# Fitting a Minibinder to a Surface of Helices and Strands

A protein surface that mixes oily and charged side chains makes two demands of a binder. Nonpolar groups must be covered closely enough to exclude water, while polar groups that lose their water need new partners. The target here, 23742_t:CDS:1 from Glomeromycetes, offers such a mixture across helices, strands and loops. The sequence shown may be one domain of the protein.

Target: MTRYSEDLHHFEHKLKNTFDDFLKKIGLYNSDDENREGNCNEKRIIYFSPRLDFHENDKEYVILTELPGIEKEEIRVELKDDDRVLNISGEIKQDEKLEKGKAHLLERRYGRFHRSIVLSENVNPDGITANFHDGVLKLIILKQEPTKTKKVSIL

Starting binder, 69 residues: SNNYSAAEMEQLERLSFAYGDLKHAIRGRQELFERFQREAEILEEVVPRDAPDTRELKAQFREIMREAQ

Folding the sequences together gives this model.
Amino acid sequence: MTRYSEDLHHFEHKLKNTFDDFLKKIGLYNSDDENREGNCNEKRIIYFSPRLDFHENDKEYVILTELPGIEKEEIRVELKDDDRVLNISGEIKQDEKLEKGKAHLLERRYGRFHRSIVLSENVNPDGITANFHDGVLKLIILKQEPTKTKKVSIL
Amino acid sequence: SNNYSAAEMEQLERLSFAYGDLKHAIRGRQELFERFQREAEILEEVVPRDAPDTRELKAQFREIMREAQ
């Protein structure tokens, strides 16, 4: 099993350069890293990682995720991997009027989105609430109480 | 050409999401890196090795993964 070294940033830089070039070639484009102009082709599949804030206190995690222009029923929130990994996914579709013509500037994030967040242990899977308002998804994830200590009577 | 099957495109998408998760990792970078490695290994199995559009990518991934060991 290979441990991830302190050279993480160098490795990620190499991977980014290689992978981004390949994705552009096949029409699967990550919009996170670049302002775009000109012919954003109709054949491109755009994806992105939503911007978010991740907070933690003694009782809970609080996650705020920017998802403008989507209905709450189109947002998928799942807790996976023994209640340790939170997945936020869905799709923000581009306005149909922008599918034709010449794009002079594309800064908004559209397409399929996915974000995974690794949580500490002790997540209470029954203590998750989600609210979506003004294009912001707010997740409150309660931590599980420590295992209760029980005294056993010796008879 | 760019004639990937639906299954191949799905795997490429999963790999792209795993890469994005690693790039934006807040915690658990080792776990997310291992997930990315697994998706990359599946790509080696799903996408034909003769496909010209993926041959260079696969070679570059092998080199990058070798350097990460």

All structures and outcomes below come from computer prediction, and none from a laboratory measurement. Each mutant is made from the working design, the best so far, and compared with it. At the outset, the model cannot place the binder on the target with confidence.

## 1. Glu31 to Asn

Changing Glu31 to Asn, in the binder's second helix, comes out behind in the prediction. The substitution shortens the side chain and removes a negative charge. Neither version docks convincingly, so no particular contact can be blamed. Glu31 stays.

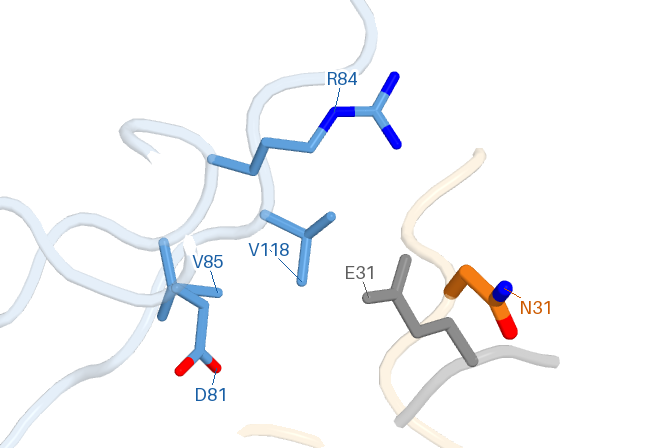
Binder Glu31 to Asn near target Asp81, Arg84, Val85 and Val118, with the old side chain in gray, the new in orange and target residues in blue. Here and below, any dashes link polar atoms that lie close in one sampled model; only those that persist from model to model count as bonds in the text.

## 2. Leu57 to Phe

Leu57 to Phe, in the binder's third helix, is predicted to stabilize the complex. A credible binding mode now emerges, with the new ring against target Thr18, Phe19 and Phe22. A broad nonpolar side chain suits this aromatic patch and may help settle the binder on it. This mutant becomes the working design.

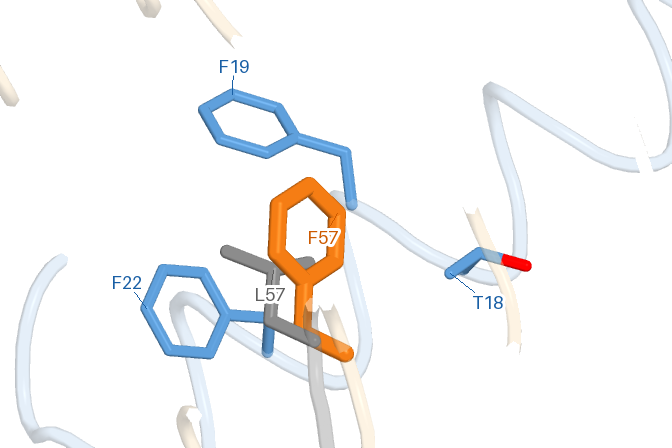
Binder Leu57 to Phe beside target Thr18, Phe19 and Phe22.

## 3. Thr54 to Leu and Ala68 to Ile

With Thr54 to Leu and Ala68 to Ile, both in the third helix, predicted binding is essentially unchanged. Leu54 rests against target Phe22, which threonine only grazes. Ile68 keeps alanine's contact with target Phe11 and also reaches Thr2. The pair adds nonpolar contact without evident benefit, and neither substitution is kept.

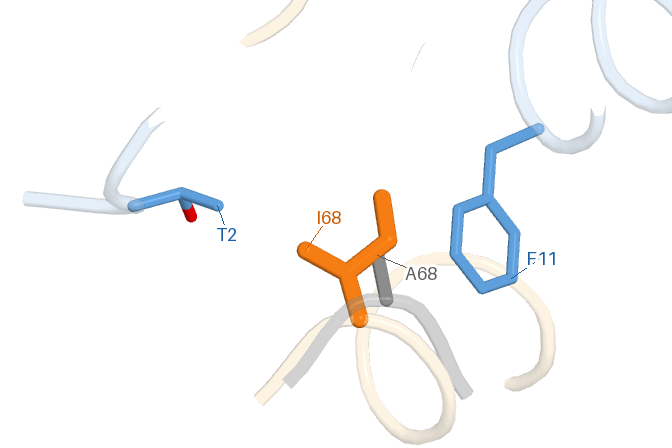
Binder Ala68 to Ile beside target Thr2 and Phe11.

## 4. Leu32 to Val and Phe36 to Ile

Leu32 to Val together with Phe36 to Ile, in the second helix, gives a large predicted loss. In the working design, Leu32 brushes target Val118 and Phe36 lies against target Leu15; the mutant has no reliable placement. Both replacements are smaller and branch at the β-carbon, which could shorten their reach and weaken the helix. Their separate effects are unknown, and both are discarded.

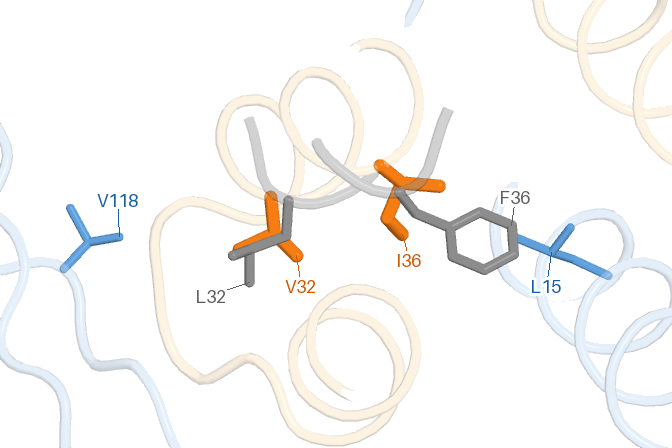
Binder Phe36 to Ile and Leu32 to Val, with target Leu15 and Val118.

## 5. Asp53 to Ala

Asp53 to Ala, in the third helix, is predicted to be advantageous. Aspartate lies against target Lys25, whereas alanine meets Phe22. A methyl group probably suits the edge of this aromatic patch better than a carboxylate, and alanine also favors helix formation.

Contacts shift elsewhere too. Binder Tyr4 trades packing on target Ile26 for a hydrogen bond to its backbone and contact with target Leu28. Binder Tyr19 gains target Leu15, while binder Leu12 leaves target Phe22 and Ile26. The benefit may therefore be spread across the interface. Ala53 is carried forward.

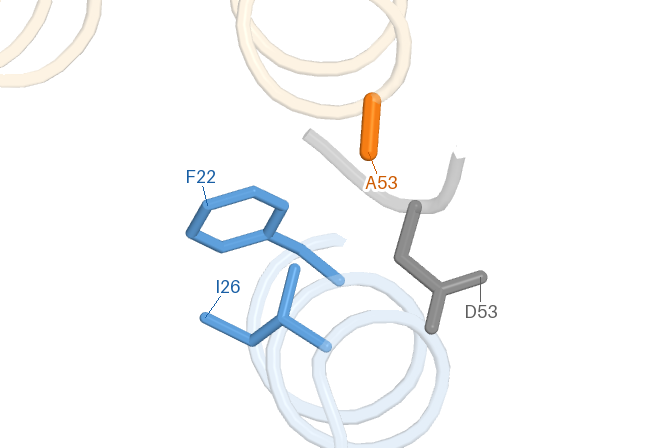
Binder Asp53 to Ala near target Phe22 and Ile26, with the old binder laid onto the new pose.

## 6. Gly20 to Pro

Gly20 to Pro, in the first helix, is predicted to destabilize the complex severely. Glycine makes only glancing contact with target Ser49, yet with proline the model finds no dependable binding mode. Proline lacks the amide hydrogen needed within a helix, so backbone distortion is a likely cause. The mutant is dropped.

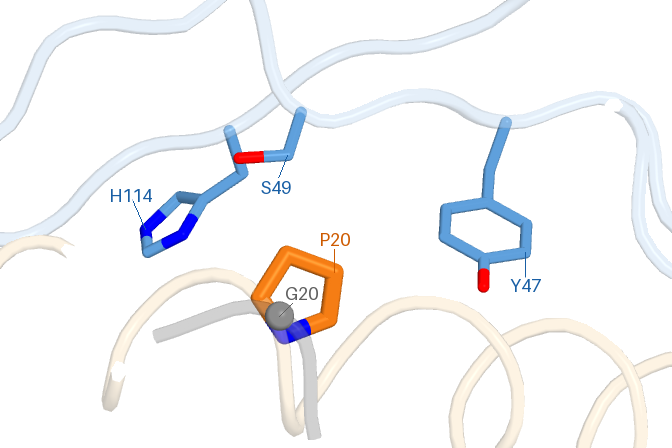
Binder Gly20 to Pro, laid onto the earlier design's pose, near target Tyr47, Ser49 and His114.

## 7. Glu56 to Lys

Glu56 to Lys, in the binder's third helix, is predicted to be tolerated, with no clear change. A salt bridge to target Lys25 gives way to two neighboring positive charges. That even this reversal matters so little suggests that water screens the pair, or that the flexible side chains can adjust. The working design keeps its glutamate.

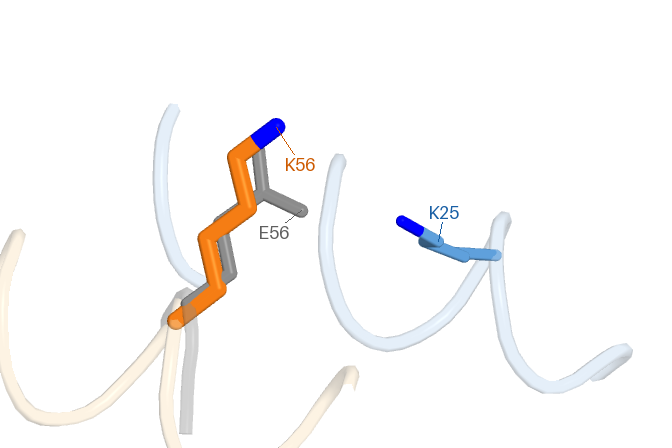
Binder Glu56 to Lys beside target Lys25.

## 8. Asn3 to Gln

Asn3 to Gln, in the binder's N-terminal loop, leaves predicted binding about the same. Asparagine just reaches target Lys43, and the longer amide finds no consistent partner. Farther away, binder Phe61 picks up target Phe19, without a net gain. Position 3 appears peripheral, and Asn3 remains.

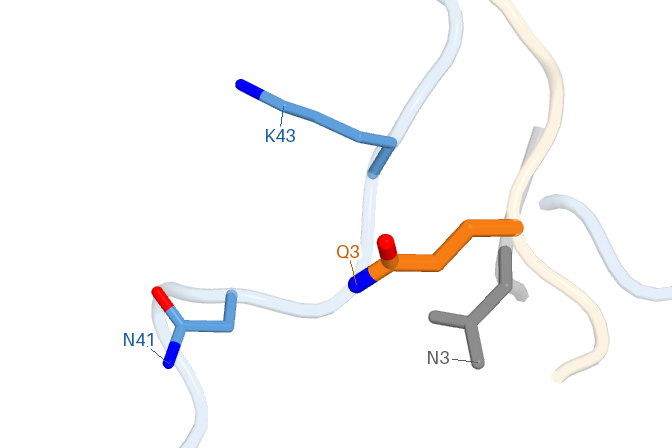
Binder Asn3 to Gln near target Asn41 and Lys43.

## 9. Arg29 to Lys

With Arg29 to Lys, in the second helix, predicted binding is reduced. Arginine lies against target Phe11, but lysine only skims Glu12, and binder Phe61 also loses target Thr18. Since the charge is conserved, shape may be the difference: arginine's longer side chain and flat guanidinium group can cover more of an aromatic ring. Arg29 is retained.

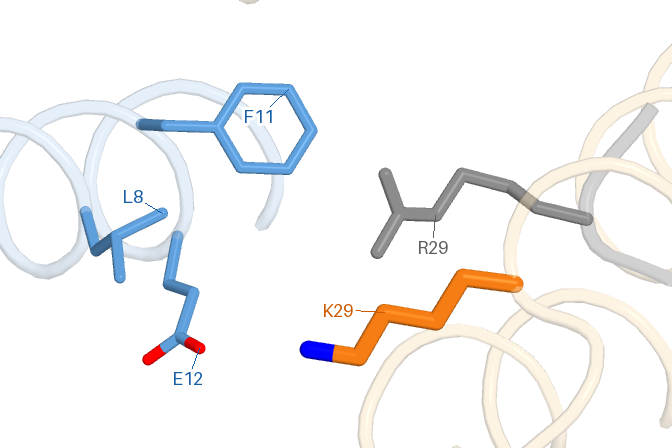
Binder Arg29 to Lys near target Leu8, Phe11 and Glu12.

## 10. Lys23 to Leu

Lys23 to Leu, in the first helix, comes out level in the prediction. Lysine lightly touches target Glu12, Leu15 and Lys16, while leucine sits more firmly on the first two. Meanwhile, the salt bridge from binder Arg35 to target Asp81 disappears. These changes may offset each other, and the substitution is not adopted.

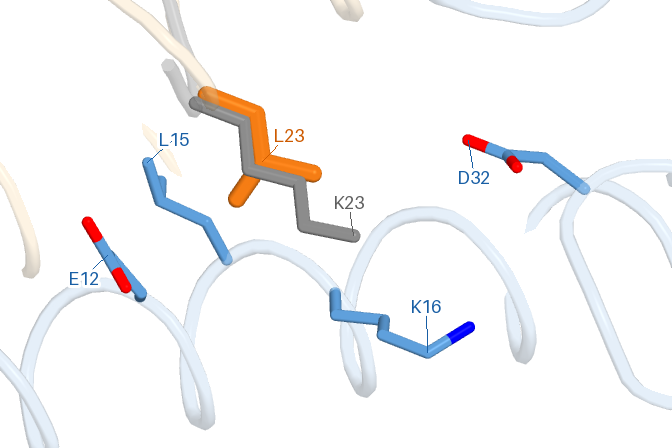
Binder Lys23 to Leu among target Glu12, Leu15, Lys16 and Asp32.

## 11. Ser1 to Leu

Ser1 to Leu, at the binder's N-terminus, is predicted to be neutral. Serine has a marginal contact with target Ile26, and leucine makes no lasting one. A nonpolar side chain helps mainly when it is buried, which is hard to arrange at a presumably mobile chain end. Ser1 stays.

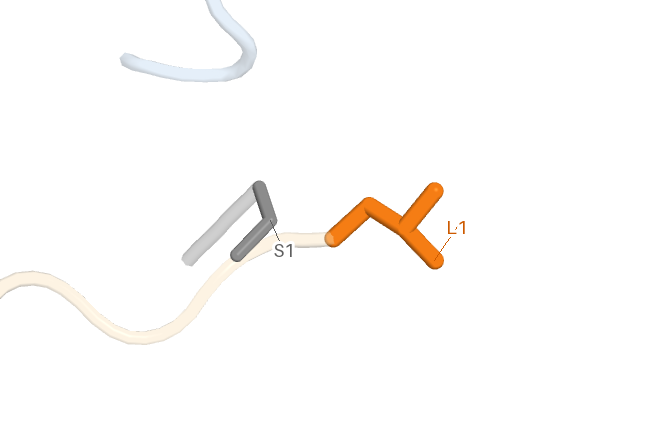
Binder Ser1 to Leu, with no target residue close enough to be drawn.

## 12. Phe61 to Met

Phe61 to Met, in the third helix, brings neither a predicted gain nor a loss. Both side chains cover target Leu15 and Thr18, suggesting that nonpolar bulk is enough here without a ring. Elsewhere, binder Leu15 moves from target Phe19 to Phe22, binder Phe17 loses target Tyr47, and binder Leu43 loses target Phe22. The working design keeps Phe61.

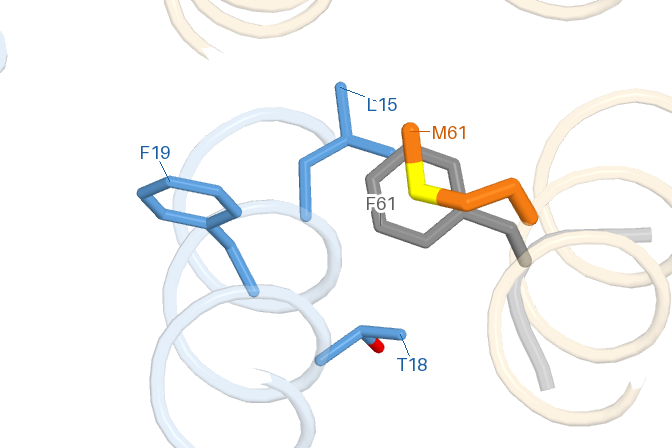
Binder Phe61 to Met beside target Leu15, Thr18 and Phe19.

## 13. Asp21 to Arg

Asp21 to Arg, in the first helix, is predicted to be very damaging. Aspartate fits against a target strand, hydrogen bonding to His114 and to both the side chain and backbone of Ser116. With arginine, the binder can no longer be placed reliably. A long, positive hydrogen bond donor probably cannot stand in for a compact acceptor here, so Asp21 is kept.

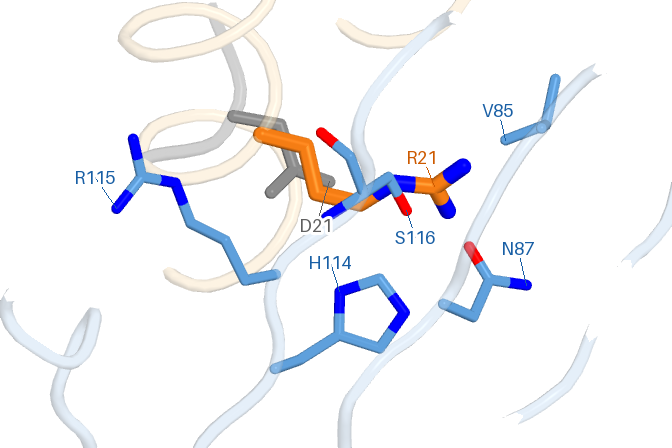
Binder Asp21 to Arg, laid onto the earlier design's pose, near target His114, Arg115 and Ser116.

## 14. Tyr19 to Thr

Tyr19 to Thr, also in the first helix, falls far behind in the prediction. Tyrosine spans Leu15, Lys16 and Phe19 on the target helix, whereas the mutant has no well-defined docking position. Threonine is likely too short to cover that surface, and it is a poorer helix former. Tyr19 remains.

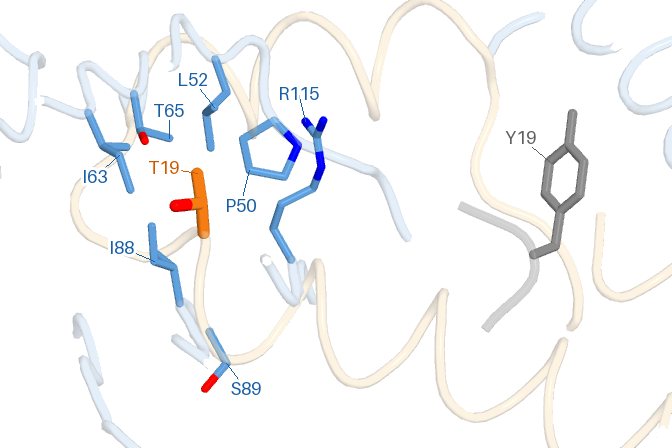
Binder Tyr19 to Thr, laid onto the earlier design's pose, with target Pro50, Leu52, Ile63, Thr65, Ile88, Ser89 and Arg115.

## 15. Leu32 to Phe

Leu32 to Phe, in the second helix, improves predicted binding. Leucine has no persistent target contact in the working design, but the ring reaches target Ser116 and Val118. Greater reach plausibly explains the gain, which is consistent with the poor showing of the double mutant containing Val32.

In addition, binder Arg27 hydrogen bonds to the backbone of target Val118, binder Glu13 meets target Ile46, and binder Phe36 meets target Phe19. Binder Glu31 is no longer close to the like charge of target Asp81. Binder Arg29 and Phe61 lose target Phe11 and Thr18, respectively, so those contacts are not indispensable. Phe32 joins the working design.

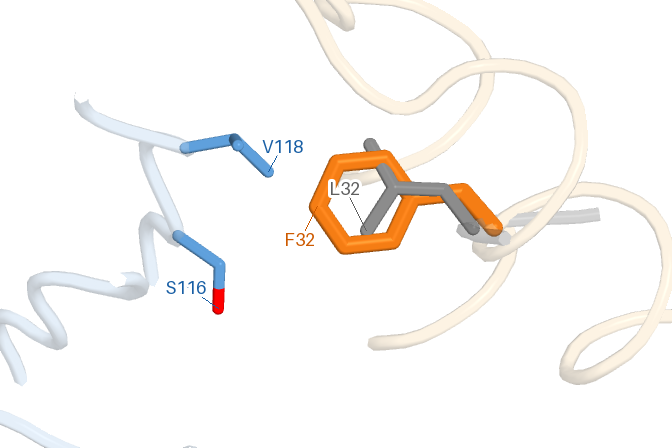
Binder Leu32 to Phe beside target Ser116 and Val118.

## 16. His24 to Gln

His24 to Gln, in the first helix, produces a large predicted loss. Histidine hydrogen bonds to target Ser49 and lies against Arg115, and the mutant lacks a trustworthy binding mode. Glutamine can also form hydrogen bonds, so the flat shape and fixed geometry of the imidazole ring may be what matters. His24 is retained.

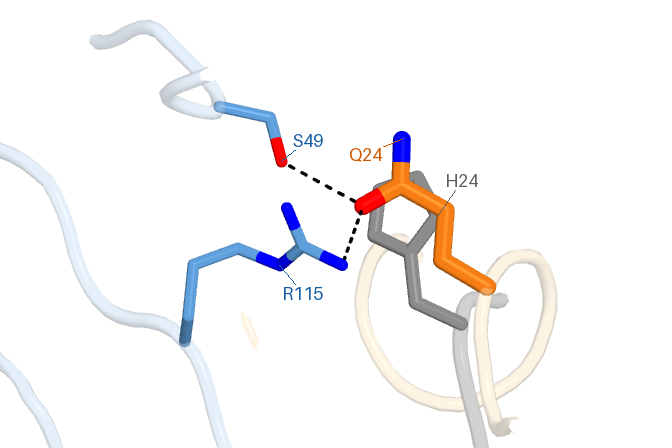
Binder His24 to Gln beside target Ser49 and Arg115.

## 17. Gly20 to Leu and Phe57 to Leu

Gly20 to Leu in the first helix, combined with Phe57 to Leu in the third, comes out ahead in the prediction. Glycine scarcely reaches target Tyr47, while Leu20 nestles against target Asp32, Tyr47 and Phe48. Unlike proline, leucine adds bulk while supporting a helix. Leu57 covers target Thr18, Phe19 and Phe22 just as phenylalanine does, so the ring that helps the starting binder appears dispensable in this setting.

Binder Glu13 shifts from target Ile46 to Tyr47, and binder Tyr19 and Leu22 gain target Lys16 and Leu15, respectively. Binder Leu12 loses target Leu28, and binder Leu43 loses target Phe22. Neither substitution is tested alone in this background, so the gain belongs to the pair, and both are kept.

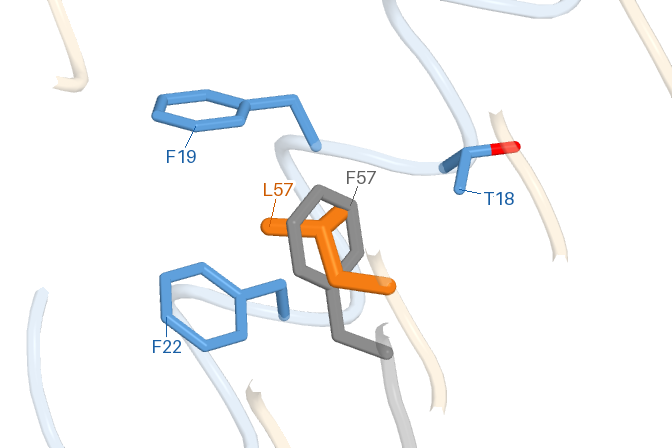
Binder Phe57 to Leu beside target Thr18, Phe19 and Phe22.

## What the target asks of a binder

The best design overall is mutant 17: SNNYSAAEMEQLERLSFAYLDLKHAIRGRQEFFERFQREAEILEEVVPRDAPATRELKAQFREIMREAQ

It differs from the start by Gly20 to Leu, Leu32 to Phe and Asp53 to Ala, with position 57 back at leucine. In the prediction it is far ahead of the starting binder, and its interface is modelled with confidence.

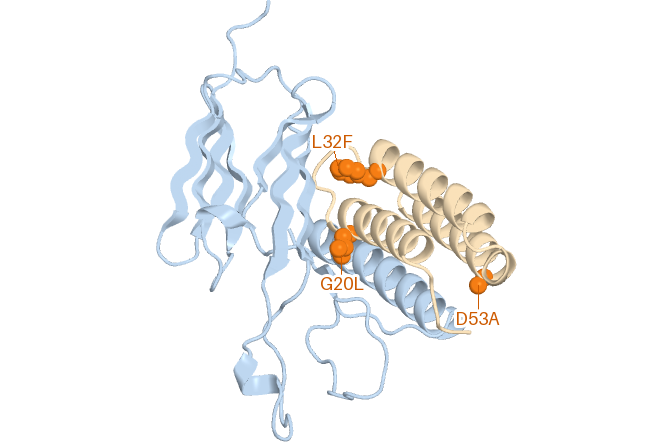
The whole final complex, with the target in pale blue, the binder in pale orange and side chains that differ from the start as orange spheres.

The predictions favor broad nonpolar coverage of the target's helical face, formed by Phe11, Leu15, Thr18, Phe19 and Phe22. The binder supplies this with Tyr19, Leu15, Leu22 and Phe36, a small Ala53, and bulky side chains at 57 (Leu or Phe) and 61 (Phe or Met). Arginine is preferred to lysine at binder position 29, beside target Phe11.

Along the target's strands and adjoining loop, the predictions favor precise polar partners flanked by nonpolar bulk. Binder Asp21 bonds to target His114 and Ser116, and binder His24 fits against target Ser49 and Arg115. Binder Phe32 covers target Val118, while binder Leu20, supported only as part of a pair, meets target Tyr47 and Phe48.

They weigh against proline at binder position 20, threonine at 19, arginine at 21, glutamine at 24, and shrinking 32 and 36 together. Little predicted benefit comes from altering the N-terminal loop at 1 or 3, reversing the charge at 56, or adding nonpolar side chains at 23, 54 and 68.